Student: What is the target, and how does the starting design sit on it?

Target, a Cupin 2 conserved barrel domain-containing protein: MKRVYSNVDQGALLLTICHFSDITESRKDLSPESECLQAAAKKIPPGTKFRPHRHNEVVRNTRHTQEAWVVLQGRVLAKFYDLDDQIILEEELSAGSCAIVYRAGHGFEVLEDETVLYEFKSGPYFGSETDKEFID

Starting minibinder, 73 residues: VTELSAPVYIDSDGQIYYADDDTKIYFAPGSSVNLPGDDDVPEYSDDDYLLYDDDDKIIFRDKDGTIYLRYLN

In silico complex, binder last:
Amino acid sequence: MKRVYSNVDQGALLLTICHFSDITESRKDLSPESECLQAAAKKIPPGTKFRPHRHNEVVRNTRHTQEAWVVLQGRVLAKFYDLDDQIILEEELSAGSCAIVYRAGHGFEVLEDETVLYEFKSGPYFGSETDKEFID
Amino acid sequence: VTELSAPVYIDSDGQIYYADDDTKIYFAPGSSVNLPGDDDVPEYSDDDYLLYDDDDKIIFRDKDGTIYLRYLN
């Protein structure tokens, strides 16, 4: 599992990358507890049951949109940018790769036909005009 | 691309980076980078700033702005 930190803001955590081969434990927490996008990888034997439940309502105040991607098939070249919009990481992602961005700029280049991924991000969504700014 | 010391390189724009397998990590312009596997690489301390870590290595910047790559055994 890989973690990348800011050069600009004293080692602030920018992102986590977990490839499928990194998942060797029964539970791997991917994001720190302090981040609003909570993610974990689980390795679950057959016959395991989880007791049905629902979460209590909790008021949360957050300012960062945080995102995660899970590649299902194909390949992408992911590019990540520091808080000053300088490129900081390029990483190829393939089937079973997960990337979590807490506060970094990012973009993708699709390297393979039939590339499919899930994208998750914190909400609510307020429309495309207020959501993002582009990095050149 | 010019190899400064494997696995550290400089691109045509003068930007220094580490590259290994599918990973490419860029350093800030003007960075001074210490070579991987150098026995003179200092230990990471509370006064240093992490830039990257995985199961095998850390990359950090000291207070003087020098970047080190240290392998974890």
């Amino acid at each position: 599992m890989k973690r990348v930190y800011s050069n600009v803001d004293q080692g602030a955590l920018l992102l986590t990358i977990c490839h499928f081969s990194d998942i060797t434990e029964s539970r791997k927490d991917l994001s720190p507890e302090s981040e609003c996008l909570q993610a974990a990888a689980k390795k679950i034997p057959p016959g395991t049951k989880f007791r049905p439940h629902r979460h209590n309502e909790v008021v949360r105040n957050t300012r960062h949109t945080q995102e995660a991607w899970v590649v299902l098939q194909g390949r992408v070249l992911a590019k990540f940018y520091d808080l000053d919009d300088q490129i900081i990481l390029e990483e190829e992602l393939s089937a079973g790769s997960c990337a979590i961005v807490y506060r970094a700029g990012h973009g993708f280049e699709v390297l393979e036909d039939e590339t499919v991924l899930y994208e998750f991000k914190s909400g609510p969504y307020f429309g495309s005009e207020t959501d993002k700014e582009f990095i050149d | 691309v010019t190899e400064l010391s494997a696995p550290v390189y400089i691109d045509s724009d003068g930007q220094i980076y580490y590259a290994d397998d599918d990973t490419k990590i860029y350093f800030a312009p003007g960075s001074s980078v210490n070579l991987p596997g150098d026995d003179d690489v200092p230990e990471y301390s509370d006064d240093d700033y992490l830039l990257y870590d995985d199961d095998d290595k850390i990359i950090f910047r000291d207070k003087d702005g020098t970047i080190y790559l240290r392998y974890l055994n």

Tutor: Every structure and binding effect here is computed, and none is measured. Binder residues 22, 24 and 26 pair backbone to backbone with target Glu92, Glu90 and Ile88. On another strand, binder Leu51 and Asp53 pair with target Tyr5 and Arg3. From here on, residues are the binder's unless marked as the target's.

Student: What does Tyr49Asn/Leu51Ile/Tyr52Asn do?

Tutor: Predicted binding is much weaker, with no reliable pose. Originally Tyr49 meets target Gln10, Leu51 target Asn7, and Tyr52 target Lys2 and Val4. Small polar asparagines may fail to replace the aromatic packing.

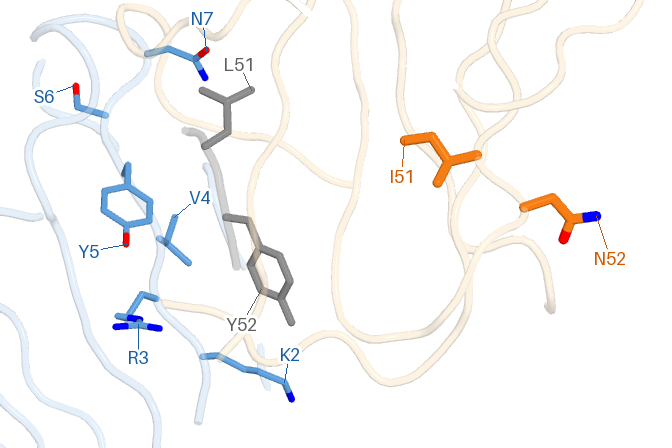
Leu51Ile/Tyr52Asn overlaid on the earlier pose by target Lys2 through Asn7, with old side chains gray, new ones orange and target residues blue. The close-ups each come from a single predicted structure, whose polar contacts are dashed; only those that persist from model to model count as bonds in the text.

Student: And Thr2Lys/Arg61Lys/Ile67Val?

Tutor: The modelled interaction gets far weaker, and placement becomes uncertain. Of these, only Arg61 has a steady contact, a hydrogen bond to target Asn7 that the shorter lysine may not reproduce.

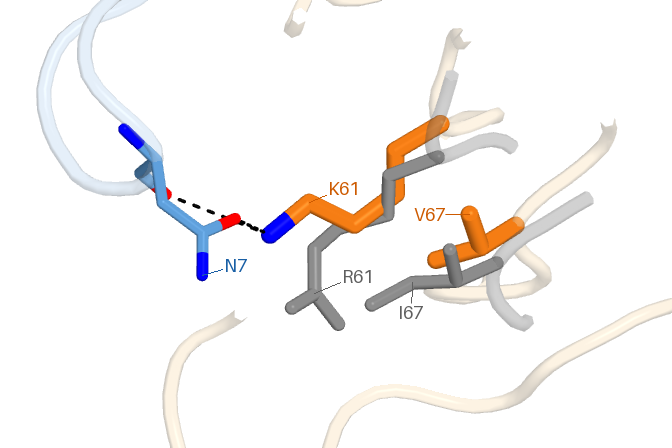
Arg61Lys/Ile67Val with target Asn7.

Student: What about Lys24Ile/Tyr26Phe/Arg61Glu?

Tutor: It comes out far behind in the prediction, without a trustworthy pose. Phenylalanine lacks the hydroxyl that Tyr26 offers target Glu90, isoleucine removes a positive charge beside that glutamate, and position 61 reverses charge. Any could contribute.

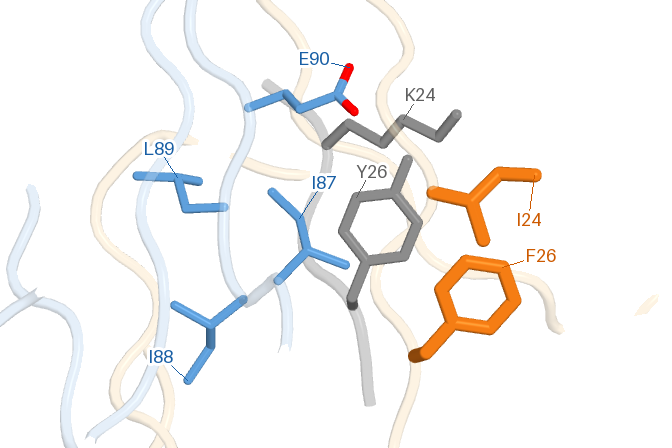
Lys24Ile/Tyr26Phe overlaid on the earlier pose by target Ile87 through Glu90.

Student: How does Asp22Asn/Thr23Tyr/Asp53Leu fare?

Tutor: It is expected to reduce affinity sharply, and no clear pose emerges. Leucine cannot make Asp53's salt bridge to target Arg3 or its hydrogen bond to target Tyr5. Tyrosine may also crowd Thr23's place by target Lys2 and Glu91.

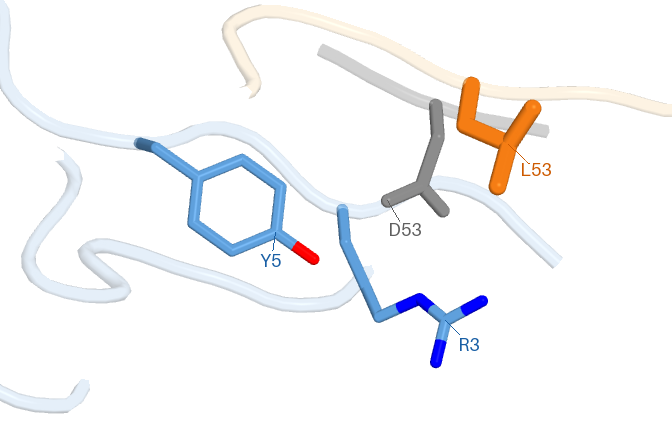
Asp53Leu overlaid on the earlier pose by target Arg3 and Tyr5.

Student: And Lys24Gln/Ile25Arg/Arg61Asp?

Tutor: This variant is predicted to bind far more weakly, its position unresolved. Ile25 grazes target Ile88 and Leu89, a greasy patch probably unsuited to arginine. The charges at 24 and 61 change too.

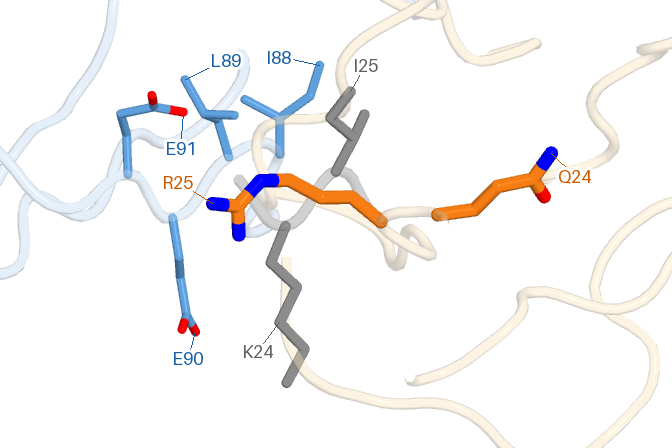
Lys24Gln/Ile25Arg overlaid on the earlier pose by target Ile88 through Glu91.

Student: What happens with Tyr26Met/Tyr49Ser/Arg61Gly?

Tutor: Predicted binding is much weaker, with no dependable arrangement. The likely cost is losing the ring against target Ile87, Ile88 and Glu90, or the side chains reaching target Gln10 and Asn7.

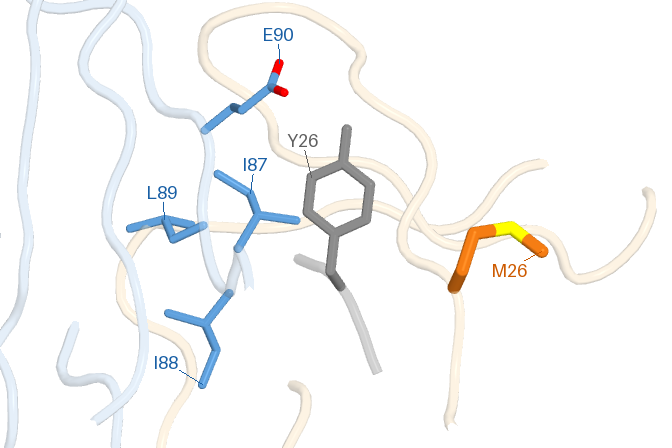
Tyr26Met overlaid on the earlier pose by target Ile87 through Glu90.

Student: And Leu50Ala/Leu51Ala/Tyr52Arg?

Tutor: It falls far behind in the prediction and cannot be placed reliably. Alanines offer little packing against target Tyr5 and Asn7, while Arg52 might repel target Lys2.

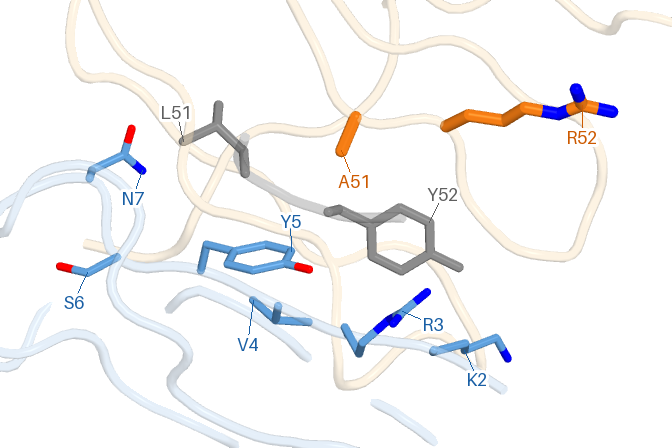
Leu51Ala/Tyr52Arg overlaid on the earlier pose by target Lys2 through Asn7.

Student: What about Val8Thr/Gln15Arg/Lys57Val?

Tutor: Predicted binding is stronger, and this becomes the working design. Gln15 only brushes target Ile87, whereas the longer Arg15 hydrogen-bonds to that residue's backbone and to target Gln86. That plausibly helps, though it is not separated from the changes at 8 and 57, which lack steady contacts. Nearby, Ile25 gains packing on target Leu89, Thr23 shifts its packing from target Glu91 to Lys2 while losing its bond to the latter, and Lys24 loses packing on target Glu90.

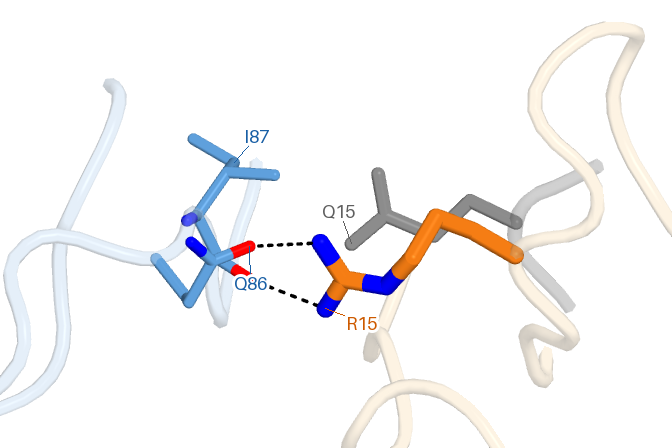
Gln15Arg with target Gln86 and Ile87.

Student: How does Thr23Val/Pro29Gln/Arg61Gln compare?

Tutor: The modelled interaction gets much weaker. Val23 still touches target Lys2 but, lacking a hydroxyl, loses the hydrogen bond to target Glu91. Gln61 bonds to target Gln10 instead of Asn7, and position 29 loses its faint touch on target Gln86. Arg15's bond to that glutamine and Asp22's backbone pairing with target Glu92 also go.

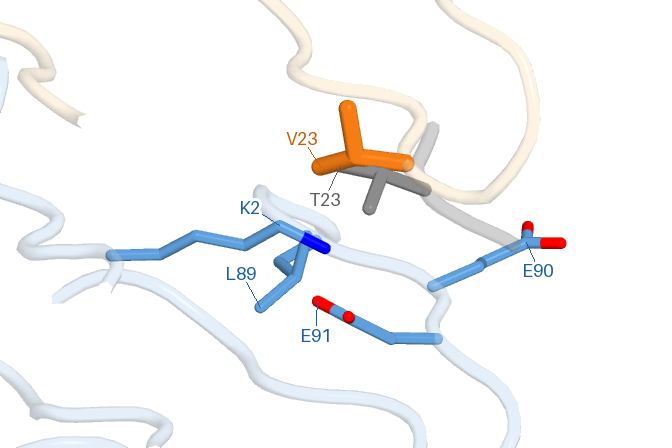
Thr23Val with target Lys2 and Leu89 through Glu91.

Student: And Arg15Glu/Leu51Asn/Arg61Lys?

Tutor: It is expected to reduce affinity greatly, leaving the pose uncertain. Glutamate cannot donate Arg15's hydrogen bonds, asparagine may unsettle the strand paired with target Tyr5, and lysine may miss target Asn7.

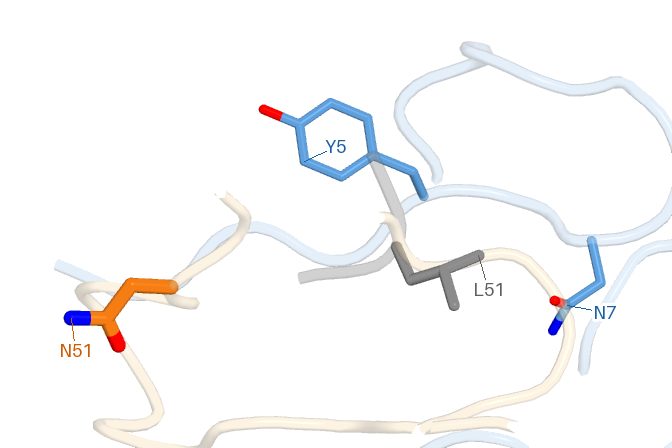
Leu51Asn overlaid on the earlier pose by target Tyr5 and Asn7.

Student: What does Ala28Glu/Leu50Asn/Leu51Phe do?

Tutor: Predicted binding is far weaker. Ala28's packing on target Asn7 dwindles with glutamate, yet Asn50 still rests against target Tyr5 and Phe51 keeps the backbone bond to it. Asparagine may suit that ring less than leucine does, but the contacts hardly explain so large a drop.

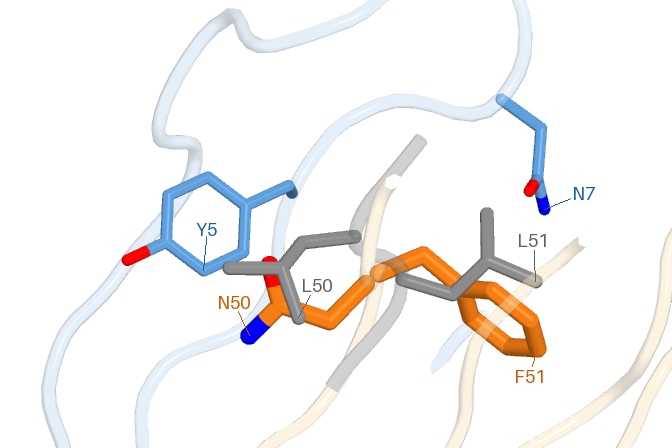
Leu50Asn/Leu51Phe with target Tyr5 and Asn7.

Student: And Arg15Asn/Asp22Pro/Ile25Val?

Tutor: It is predicted to bind much more weakly, with no convincing placement. Proline lacks a backbone NH and could disrupt pairing with target Glu92. The shorter Asn15 and Val25 may fall short of target Gln86 and Leu89, respectively.

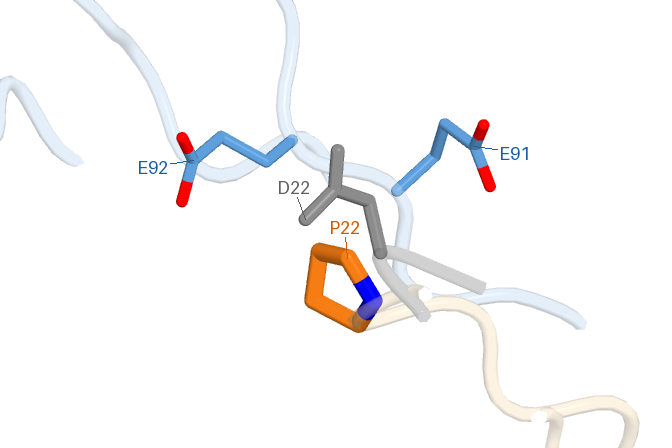
Asp22Pro with target Glu91 and Glu92.

Student: What about Asp39Ala/Ile67Val/Leu69Ile?

Tutor: It comes out ahead in the prediction and becomes the working design. None of these positions steadily touches the target before or after, so the effect may be indirect: Lys24 regains packing on target Glu90, and Tyr26's intermittent hydrogen bond to it returns.

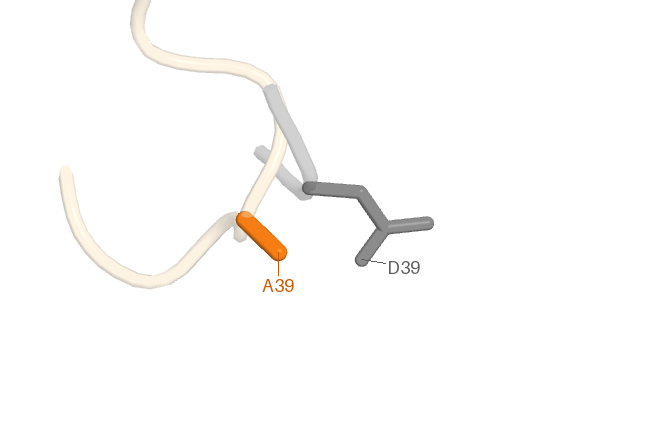
Asp39Ala, with no target residue close enough to draw.

Student: And Lys24Tyr/Tyr49Phe/Leu50Val?

Tutor: Predicted binding is weaker. The new residues keep their respective contacts with target Glu90, Gln10 and Tyr5. However, Tyr26 loses its hydrogen bond to target Glu90 and Ala28 its packing on target Asn7, suggesting a looser fit.

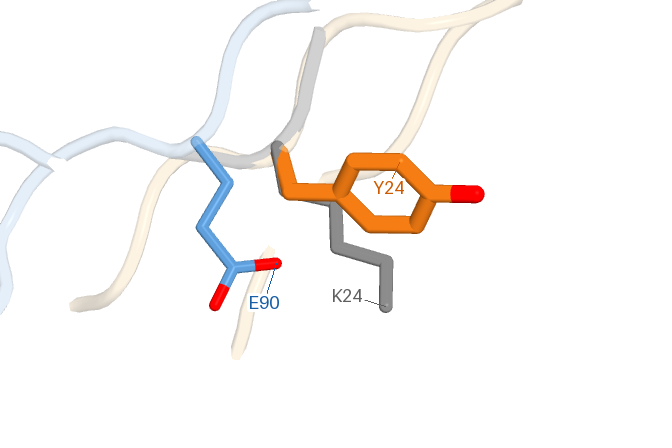
Lys24Tyr with target Glu90.

Student: How does Pro7Asn/Asp21Gly/Asp22Thr fare?

Tutor: It is expected to enhance affinity, and all three mutations join the working design. Asp22 holds a negative charge near target Glu92. Thr22 keeps the backbone pairing and packing there, sheds the charge and hydrogen-bonds to target Glu91. Ile25 also gains packing on target Val4 and Ile88. Relieved repulsion is a plausible reason, though positions 7 and 21 could contribute without steady contacts.

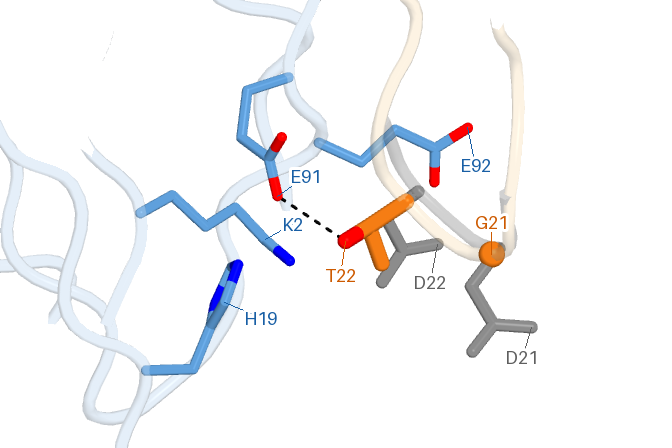
Asp21Gly/Asp22Thr with target Lys2, His19, Glu91 and Glu92.

Student: And Asp38Pro/Ser45Lys/Thr66Ile?

Tutor: Predicted binding is about the same, so the working design stays. Neither the old nor the new residues steadily engage the target.

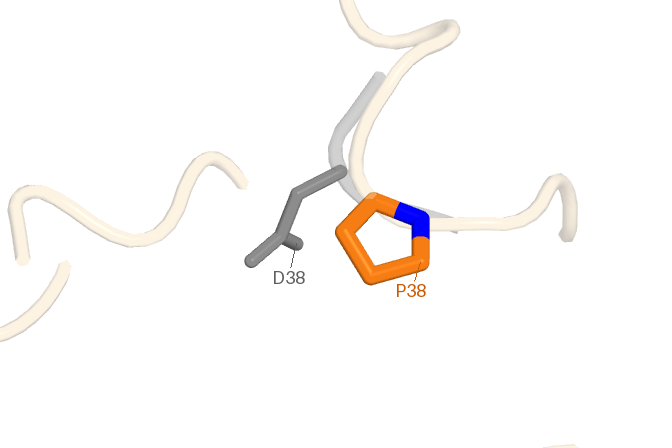
Asp38Pro, with no target residue close enough to draw.

Student: What happens with Thr22Gln/Tyr52Asp/Arg61Thr?

Tutor: The modelled interaction gets far weaker, and the pose is unreliable. Aspartate removes the ring lying against target Lys2 and Val4, Thr61 is probably too short for target Asn7, and Gln22 may lose the bond to target Glu91.

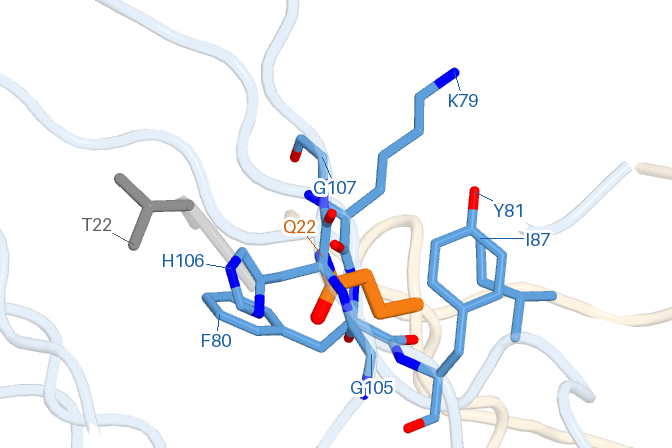
Thr22Gln with target Lys79 through Tyr81, Ile87 and Gly105 through Gly107.

Student: And Tyr17Phe/Tyr49Ile/Thr66Ile?

Tutor: It comes out roughly level in the prediction and is not kept. Ile49 lies against target Gln10 as tyrosine does, suggesting that a ring is optional there. Positions 17 and 66 have no steady contact either way.

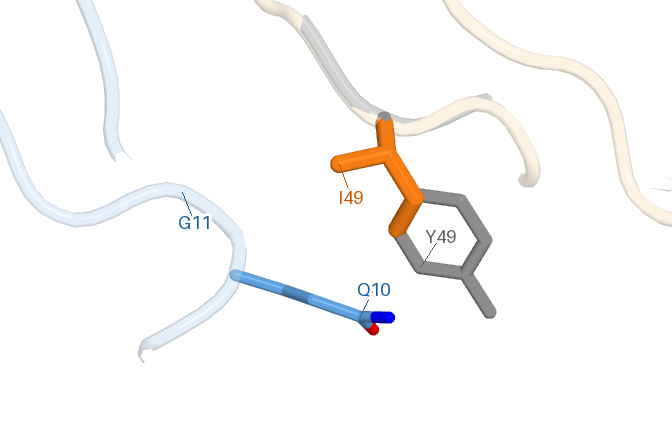
Tyr49Ile with target Gln10 and Gly11.

Student: Which design is best overall?

Tutor: The one carrying Val8Thr/Gln15Arg/Lys57Val, Asp39Ala/Ile67Val/Leu69Ile and Pro7Asn/Asp21Gly/Asp22Thr. It is predicted to bind far more tightly than the start, with a confidently modelled interface.

Its sequence: VTELSANTYIDSDGRIYYADGTTKIYFAPGSSVNLPGDADVPEYSDDDYLLYDDDDVIIFRDKDGTVYIRYLN

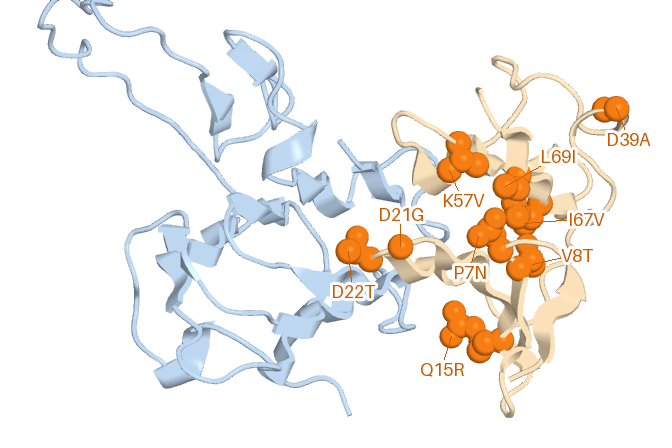
The final complex, with the target pale blue, the binder pale orange and side chains that differ from the start as orange spheres.

Student: So what does this target want from a binder?

Tutor: The predictions favor backbone pairing along both target stretches, Arg3 to Tyr5 and Ile88 to Glu92. Because the mutations come in groups, individual side-chain preferences are inferences.

Along target Glu90 to Glu92, they favor neutral hydrogen-bonding threonines at 22 and 23, and positive Lys24, which forms a salt bridge with target Glu90 in the final design. Hydrophobic Ile25 and aromatic Tyr26 cover target Ile87 to Leu89. Along the other stretch, they favor leucines at 50 and 51, aromatic Tyr52, and acidic Asp53 and Asp54 opposite target Arg3 and Lys2. Arginines at 15 and 61 supply long hydrogen-bond donors to target loops, while position 49 appears to accept isoleucine.

The predictions argue against an acid or proline at 22, charge at 25 or 28, and small or polar replacements at 50 to 52. Replacing Arg61 also looks risky, since every variant that does so is predicted to bind far more weakly.